Scientist: A methionine on a target helix lies beneath the third helix of our 77-residue minibinder. The target is a DUF4376 domain-containing protein from Pasteurellaceae.

Target sequence: MKYFFDKKSNAFLVEGIHTITTDAITVTAEFYEQAIEARASGAEIYVESGEVRISAPRPSPYHERVGRLWQLKDSGKQAQLLAQRVQVRKQINAKRDECVNGGVYVHQIDKWVDTDEKGQANLVQIKADFDLNGKEQEFSLICADNSVYQLNYESFKAVWNAVRELKTKMFENAYMHKILLEQNNNPLEYDWSLGWAKTYEETINE

Starting binder: SEEVREFAREMYERMKKGVEEGKPEEAYREVFSELIKKAANNREYQKVFQQFIWGRRRGRIDIPDKVYREILRAVES

Backbone model:
């Protein structure tokens, strides 16, 4: 079965099914099948120097065709910039949350303390017990290395303040990077690596 | 670098002068505007900006809450 491309109608012609025009260009069955699949995916078929060719697919929703090539629309440049900023902002927030939940070193007790949701809830419970039952109590804290530390009121305050300071600093660092990101016209190249606390897992894997 | 340290010193002196003259909000807005311009694409100036944000919590830099909230709000969009 023979296949042709008609430039005027921008259509493929199949011998035995369609009338073959006098200026139709012969194509292989392999090219025909490739072209049909490509056109379904947004490519266009065109003729150059007597040969039938397939254009590249649309690179993004923000591109428009200019002849055989794709160009970023002027309106699309702004939309792409905003989308890239959203992408990087999400990465910054994810890093912030990783650091906040990744433990804190408390130098007063020489231990890493868990700062994930369960770790923070445990500290709130201990604070409530001090408030209700007095400051003379002691509590067993399971540290990040699974050792047990005996907390009194003073060492508990050190742990509490370290966790609060970690959270505050990581949120402020994220806000700094987001402010600077908004001033950056190449958001994917913005370097937001500064100011993140190491997690417990990061310290033991070094 | 010496250029970055001189910039940081100048920004600190502008904040201090604004407080002494009873115009801390105006001085802080000017300083933060300069910090943002410098720090957008330069890691050394990012460190200066970070010092000003974290320095507020340690009491070394008295930033009015309104100005600080305006900085924070700019990133919530």
């Amino acid at each position: 079965m023979k296949y042709f491309f008609d430039k005027k109608s921008n259509a493929f012609l199949v011998e035995g099914i369609h009338t073959i025009t006098t200026d139709a260009i012969t194509v292989t069955a392999e090219f025909y099948e490739q072209a049909i699949e490509a056109r379904a995916s947004g490519a266009e078929i065109y003729v150059e120097s007597g040969e039938v060719r397939i254009s590249a697919p649309r690179p993004s929703p923000y591109h428009e065709r200019v002849g055989r090539l794709w160009q970023l629309k002027d309106s699309g440049k702004q939309a792409q910039l905003l989308a890239q900023r959203v992408q990087v902002r999400k990465q910054i927030n994810a890093k912030r949350d990783e650091c906040v939940n990744g433990g804190v070193y408390v130098h007063q007790i020489d231990k890493w303390v868990d700062t994930d949701e369960k770790g923070q809830a445990n500290l709130v419970q201990i604070k409530a017990d001090f408030d209700l039952n007095g400051k003379e109590q002691e509590f067993s804290l399971i540290c990040a290395d699974n050792s047990v530390y005996q907390l009194n009121y003073e060492s508990f305050k050190a742990v509490w303040n370290a966790v609060r300071e970690l959270k505050t600093k990581m949120f402020e660092n994220a806000y700094m990077h987001k402010i600077l990101l908004e001033q950056n016209n190449n958001p994917l190249e913005y370097d937001w690596s500064l100011g993140w606390a190491k997690t417990y897992e990061e310290t033991i894997n070094e | 670098s010496e250029e970055v340290r001189e910039f940081a010193r100048e920004m600190y002196e502008r904040m201090k002068k604004g407080v002494e003259e009873g115009k801390p909000e105006e001085a802080y807005r000017e300083v933060f505007s300069e910090l943002i311009k410098k720090a957008a694409n330069n890691r050394e100036y990012q460190k200066v900006f970070q010092q000003f944000i974290w320095g507020r919590r340690r009491g070394r830099i008295d930033i009015p809450d309104k100005v600080y909230r305006e900085i924070l709000r700019a990133v919530e969009s």

Colleague: That is Met176. Residues numbered above 160 are the target's, and the rest are the binder's. All structures and binding changes here are computed, not measured. Each trial modifies the best design so far, the reference.

Scientist: Ile36 touches Ile179 and Gln183, Arg43 binds Asp191 and Ser193, and Lys47 meets Leu194. Does p.Ile36Met/p.Arg43Val/p.Lys47Arg push affinity up or down?

Colleague: Sharply down, by prediction, with no reliable pose. Valine cannot form arginine's salt bridge, which may contribute.

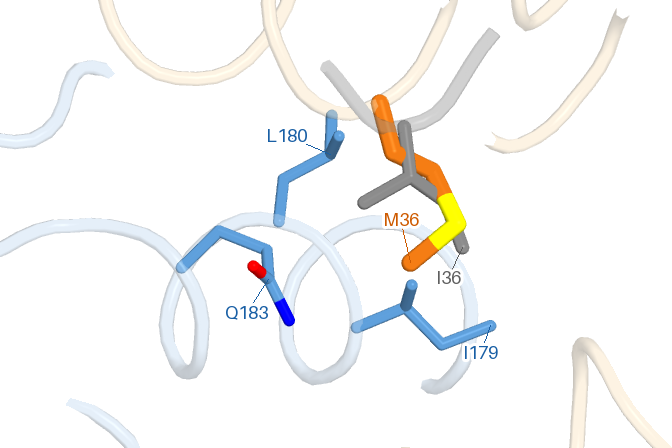
Substitution p.Ile36Met near Ile179, Leu180 and Gln183, with the old side chain gray, the new orange and target residues blue. These views use one predicted model apiece and draw its polar contacts as dashes; the description keeps to bonds found in a majority of the models.

Scientist: Gln50 hydrogen-bonds to Asn173 and touches Met176. Does p.Ile36Val/p.Gln50Leu leave affinity intact?

Colleague: Predicted affinity actually increases, making this the reference. Val36 keeps isoleucine's partners, while Leu50 rests against Asn173, Met176 and Leu194. Nonpolar contact may outweigh the lost hydrogen bond.

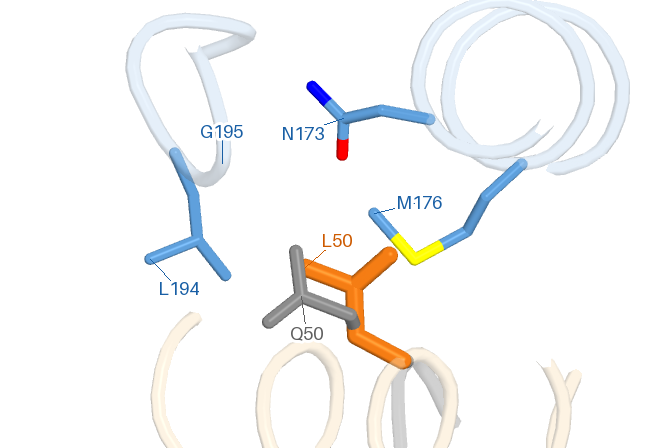
Substitution p.Gln50Leu near Asn173, Met176 and Leu194.

Scientist: Arg43 pairs with Asp191, and Arg58 sits near the similarly charged Lys169. Verdict on p.Arg43Lys/p.Arg58Phe?

Colleague: Detrimental, as modelled. Lys43 holds Asp191 and Ser193 but loses Leu194, and Phe58 lies against Glu165 and Lys169. These contacts don't clearly explain the drop.

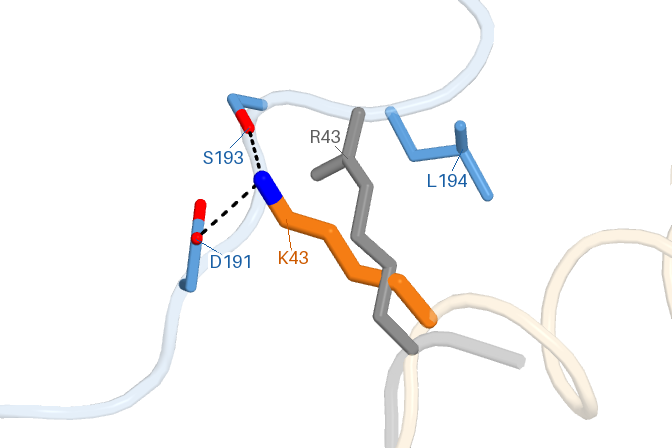
Substitution p.Arg43Lys near Asp191, Ser193 and Leu194.

Scientist: Phe49 covers Met176 and Leu180, while loop residue Ile63 has no steady partner. Assess whether p.Arg43Lys/p.Phe49Leu/p.Ile63Lys damages binding.

Colleague: It doesn't; predicted binding improves, and all three carry forward. Lys43 keeps the polar bonds, Leu49 keeps phenylalanine's partners, and Lys63 stays uninvolved. Ile53 now reaches Tyr175, though other contacts vanish, so the cause is uncertain.

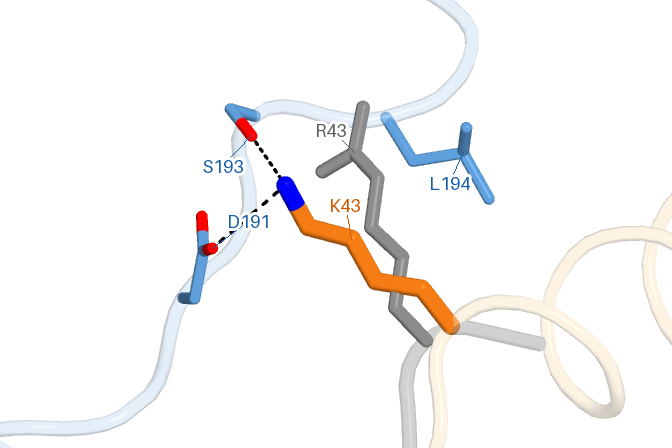
Substitution p.Arg43Lys beside Asp191 and Ser193.

Scientist: Val36 touches Ile179, and Leu50 touches Asn173 and Met176. How would p.Val36Leu/p.Leu50Met fare?

Colleague: Likely worse than the reference. Both keep their partners, but Ile53 loses Glu172, perhaps because longer side chains shift the fit.

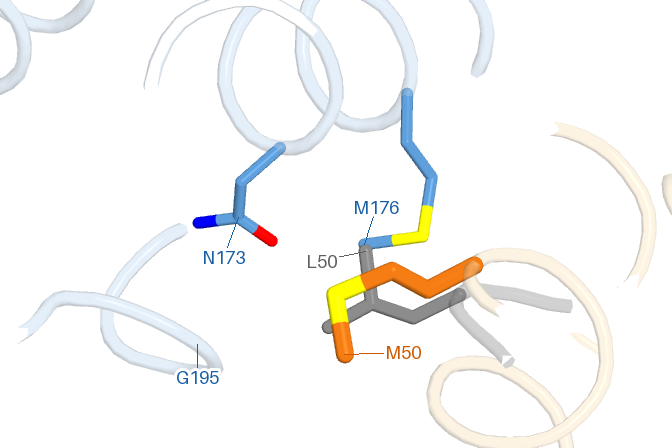
Substitution p.Leu50Met near Asn173 and Met176.

Scientist: Phe32 meets Ile179, Ala39 meets Leu180, and Ile53 spans Glu172, Tyr175 and Met176. Rank p.Phe32Tyr/p.Ala39Leu/p.Ile53Val against the reference.

Colleague: The reference is predicted to bind far more strongly; the variant finds no convincing placement. Leu39 might crowd Leu180, or Val53 might fall short.

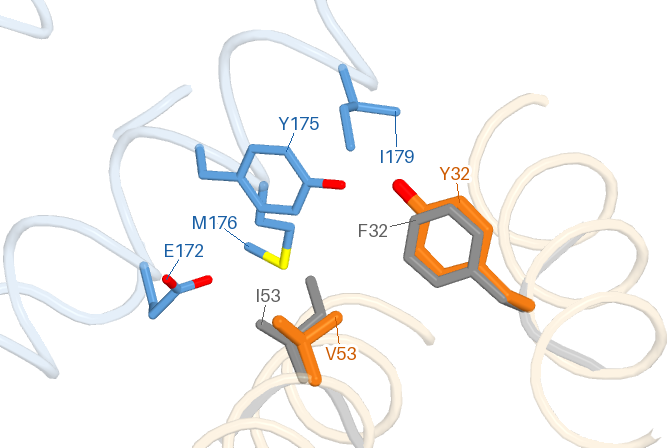
Substitutions p.Ile53Val and p.Phe32Tyr, overlaid on the earlier pose, near Glu172, Tyr175, Met176 and Ile179.

Scientist: With Phe32 on Ile179, Ala39 on Leu180 and Leu50 on Met176, which way does p.Phe32Leu/p.Ala39Glu/p.Leu50Gln move affinity?

Colleague: Neither direction, the prediction suggests, so the reference stays. Leu32 and Glu39 lack steady contacts. Gln50's restored hydrogen bond to Asn173 may compensate, along with new contacts from Val36, Ala40 and Asn41.

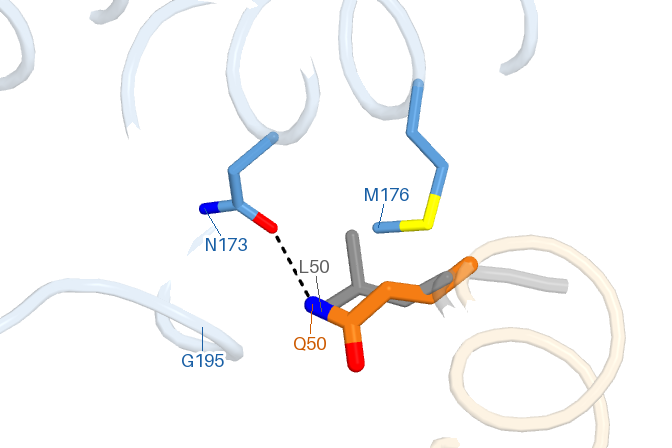
Substitution p.Leu50Gln near Asn173 and Met176.

Scientist: At those same positions facing Ile179 and Leu180, does p.Phe32Trp/p.Ala39Lys preserve affinity?

Colleague: No, predicted affinity drops steeply. Trp32 touches Ile179, but Val36 loses it, Lys39 finds no steady partner, and Arg58 loses a salt bridge to Glu165. The added bulk may displace the binder.

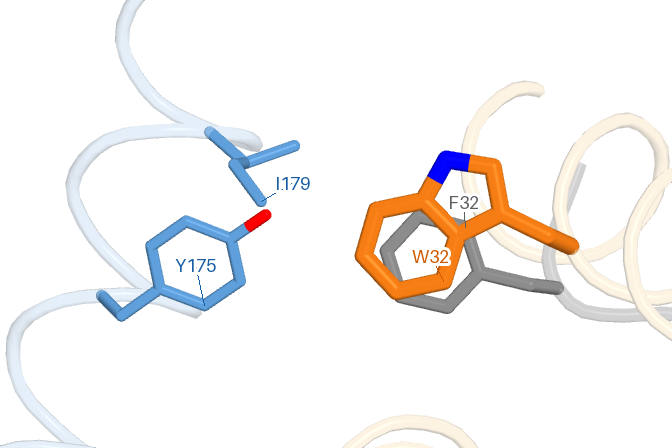
Substitution p.Phe32Trp near Tyr175 and Ile179.

Scientist: Val36 rests on Ile179, and Arg58 pairs with Glu165 beside Lys169. Your verdict on p.Val36Ile/p.Arg58Glu?

Colleague: Neutral in the model, and not retained. Ile36 adds Leu180. Glu58 pairs with Lys169 but approaches Glu165, so either charge apparently meets both attraction and repulsion.

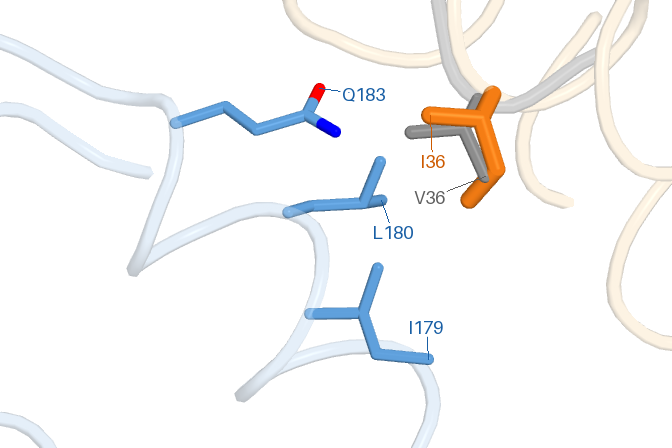
Substitution p.Val36Ile near Ile179, Leu180 and Gln183.

Scientist: Ile53 and Arg57 both contact Glu172, the arginine through a salt bridge, and Arg58 pairs with Glu165. Does p.Ile53Leu/p.Arg57Ser/p.Arg58Phe harm binding?

Colleague: No, modelled binding improves, giving a new reference. Leu53 covers Tyr175 and Met176, Ser57 hydrogen-bonds to Glu172, and Phe58 lies across Glu165, Thr168 and Lys169. An uncharged ring may suit that mixed-charge patch, but Phe58 also appeared in a weaker variant, so context probably matters.

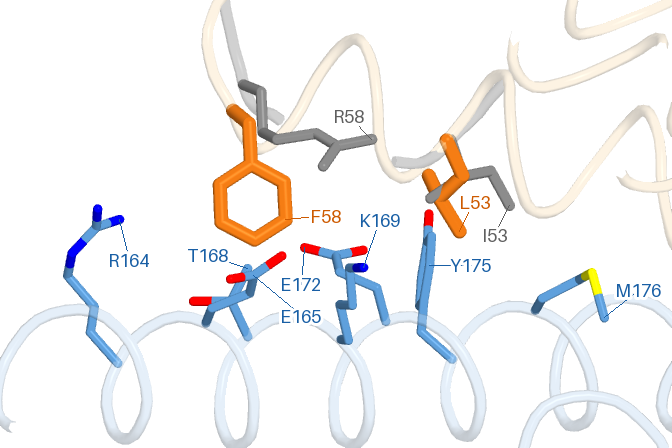
Substitutions p.Ile53Leu and p.Arg58Phe near Glu165, Thr168, Lys169, Tyr175 and Met176.

Scientist: Phe32 touches Ile179, and Leu53 touches Tyr175 and Met176. Were the binder to carry p.Phe32Tyr/p.Leu53Gln, how would it compare?

Colleague: Likely better than the reference, which it replaces. Tyr32 only grazes the target, while Gln53 hydrogen-bonds to both the side chain and backbone of Glu172. That amide plausibly helps, though no variant isolates it.

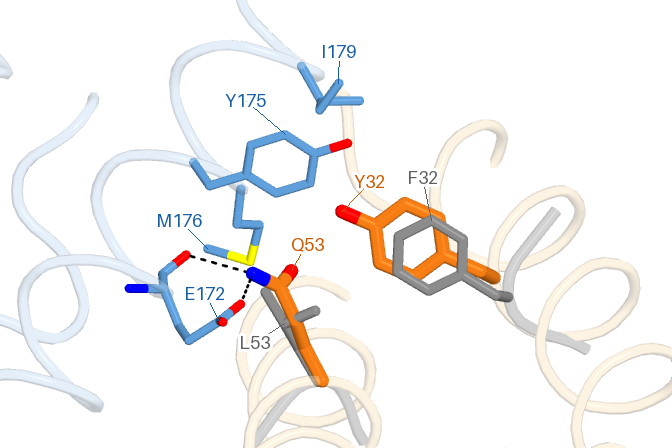
Substitutions p.Leu53Gln and p.Phe32Tyr near Glu172, Tyr175, Met176 and Ile179.

Scientist: Leu49 and Leu50 flank Met176, and Gln53 holds Glu172. Which binds more strongly, p.Leu49Ile/p.Leu50Asn/p.Gln53Leu or the reference?

Colleague: The reference, by a wide predicted margin; the variant has no dependable pose. Leu53 served earlier but cannot reproduce glutamine's hydrogen bonds, and Ile49 and Asn50 may cover Met176 poorly.

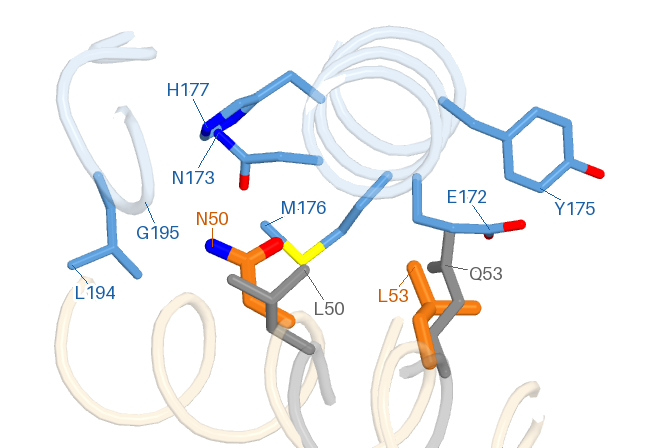
Substitutions p.Leu50Asn and p.Gln53Leu, overlaid on the earlier pose, near Glu172, Asn173 and Met176.

Scientist: Tyr32 brushes Ile179, Ala39 meets Leu180, and Phe58 spans Glu165 to Lys169. Does p.Tyr32Val/p.Ala39Gly/p.Phe58Val raise or lower affinity?

Colleague: It lowers predicted affinity greatly, leaving the placement uncertain. All three side chains shrink, probably sacrificing contact, and glycine can destabilize a helix.

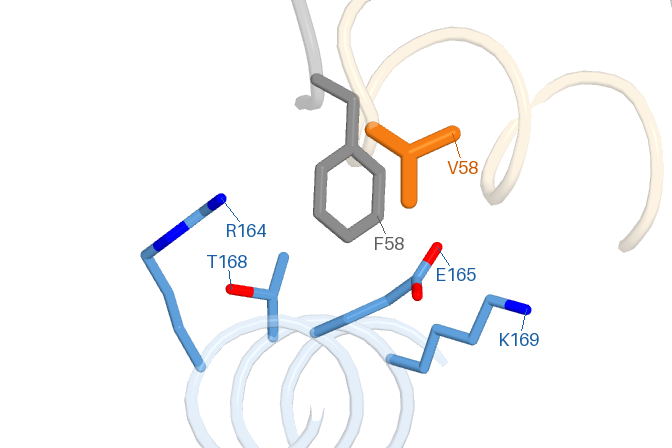
Substitution p.Phe58Val near Glu165, Thr168 and Lys169.

Scientist: Lys47 leans on Leu194, and Leu50 on Asn173 and Met176. Is affinity intact with p.Lys47Tyr/p.Leu50Asn?

Colleague: No, computed affinity falls sharply, and no trustworthy pose emerges. Both Asn50 variants fare badly. Since glutamine is tolerated there, short reach seems a likelier problem than polarity, though Tyr47 could also interfere.

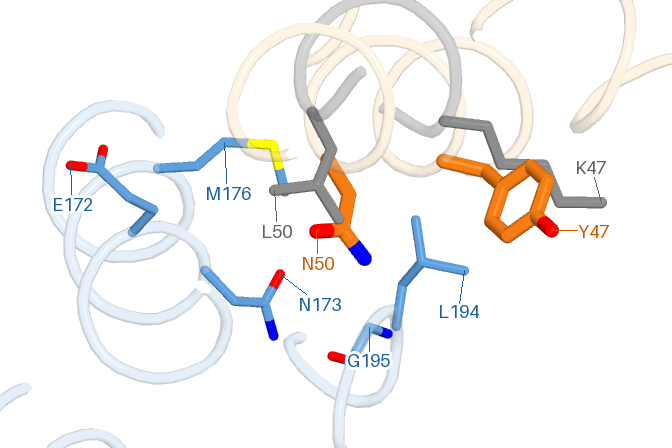
Substitutions p.Leu50Asn and p.Lys47Tyr, overlaid on the earlier pose, near Asn173, Met176 and Leu194.

Scientist: Ala39 touches Leu180, and Lys43 binds Asp191 and Ser193. What is the verdict on p.Ala39Leu/p.Lys43Leu?

Colleague: Strongly detrimental by prediction, without a settled pose. Leu43 can form neither polar bond, and Leu39 again may crowd its neighbor.

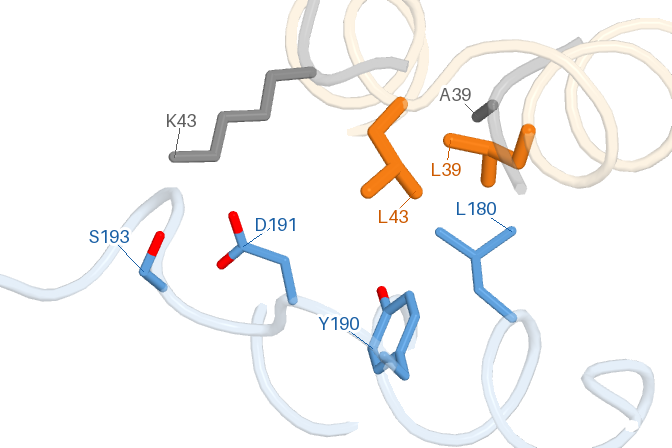
Substitutions p.Lys43Leu and p.Ala39Leu, overlaid on the earlier pose, near Leu180, Asp191 and Ser193.

Scientist: Besides Lys43 on Asp191, Gln46 lies against Met176 and Leu180, and Leu50 against Met176. Assess whether p.Lys43Leu/p.Gln46His/p.Leu50Met hurts binding.

Colleague: It does; predicted binding suffers badly, with no credible placement. Every variant lacking a positive charge at 43 behaves this way, suggesting the salt bridge matters, although each carries other substitutions.

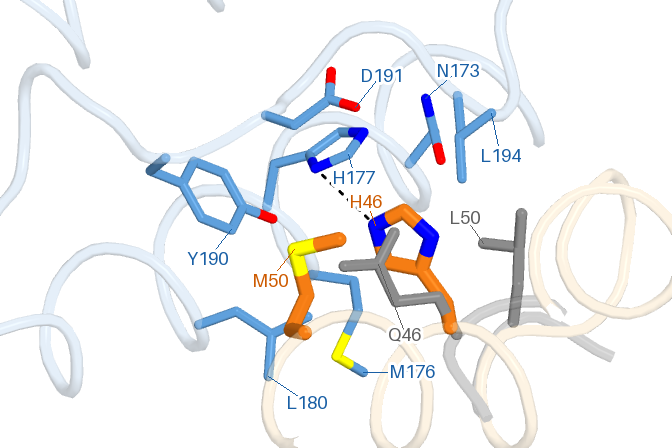
Substitutions p.Gln46His and p.Leu50Met near Asn173, Met176, Leu180 and Leu194.

Scientist: Loop residue Asn41 skims Asn184, Leu49 touches Met176, and Ser57 hydrogen-bonds to Glu172. How would p.Asn41His/p.Leu49Asp/p.Ser57Arg fare?

Colleague: Likely far worse than the reference, with the pose unresolved. Earlier references accommodate Arg57, so I suspect Asp49, which would put a charge against nonpolar Met176.

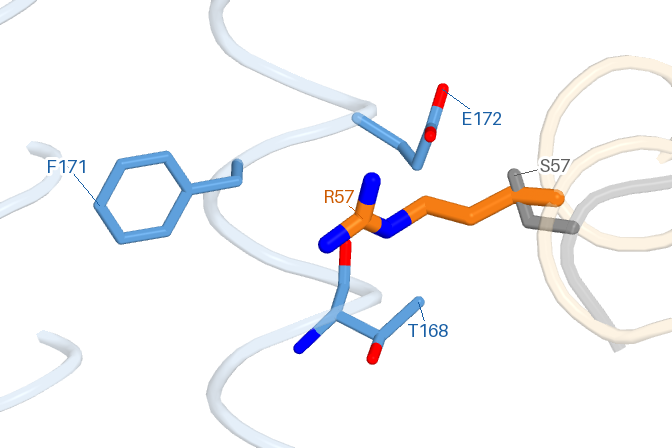
Substitution p.Ser57Arg, overlaid on the earlier pose, near Thr168, Phe171 and Glu172.

Scientist: Which design comes out best overall?

Colleague: The one from trial 11, with a confidently modelled interface and far better predicted binding than the start. It carries p.Phe32Tyr/p.Ile36Val/p.Arg43Lys/p.Phe49Leu/p.Gln50Leu/p.Ile53Gln/p.Arg57Ser/p.Arg58Phe/p.Ile63Lys.

Final binder: SEEVREFAREMYERMKKGVEEGKPEEAYREVYSELVKKAANNKEYQKVLLQFQWGRSFGRIDKPDKVYREILRAVES

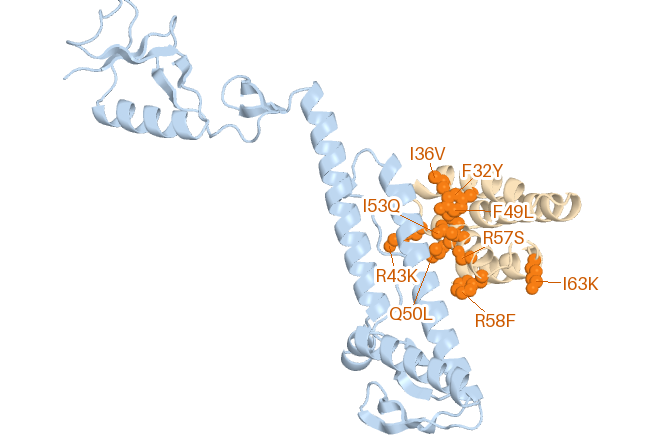
The whole final complex, with the target pale blue, the binder pale orange and side chains that differ from the start as orange spheres.

Scientist: What does this target want from a binder?

Colleague: The predictions favor a nonpolar center with polar anchors on either side. Leu49 and Leu50 cover Met176, joined by Gln46, while compact Val36 and Ala39 meet the Ile179 and Leu180 patch. On one side, a positive residue at 43 engages Asp191 and Ser193, and Lys47 leans on Leu194. On the other, hydrogen-bond donors Gln53 and Ser57 hold Glu172, while aromatic Trp54 and Phe58 lie against Lys169.

They disfavor designs with a nonpolar residue at 43, aspartate at 49, asparagine at 50, leucine at 39, or tryptophan at 32 paired with lysine at 39. Since the substitutions always come in groups, each individual preference remains an inference.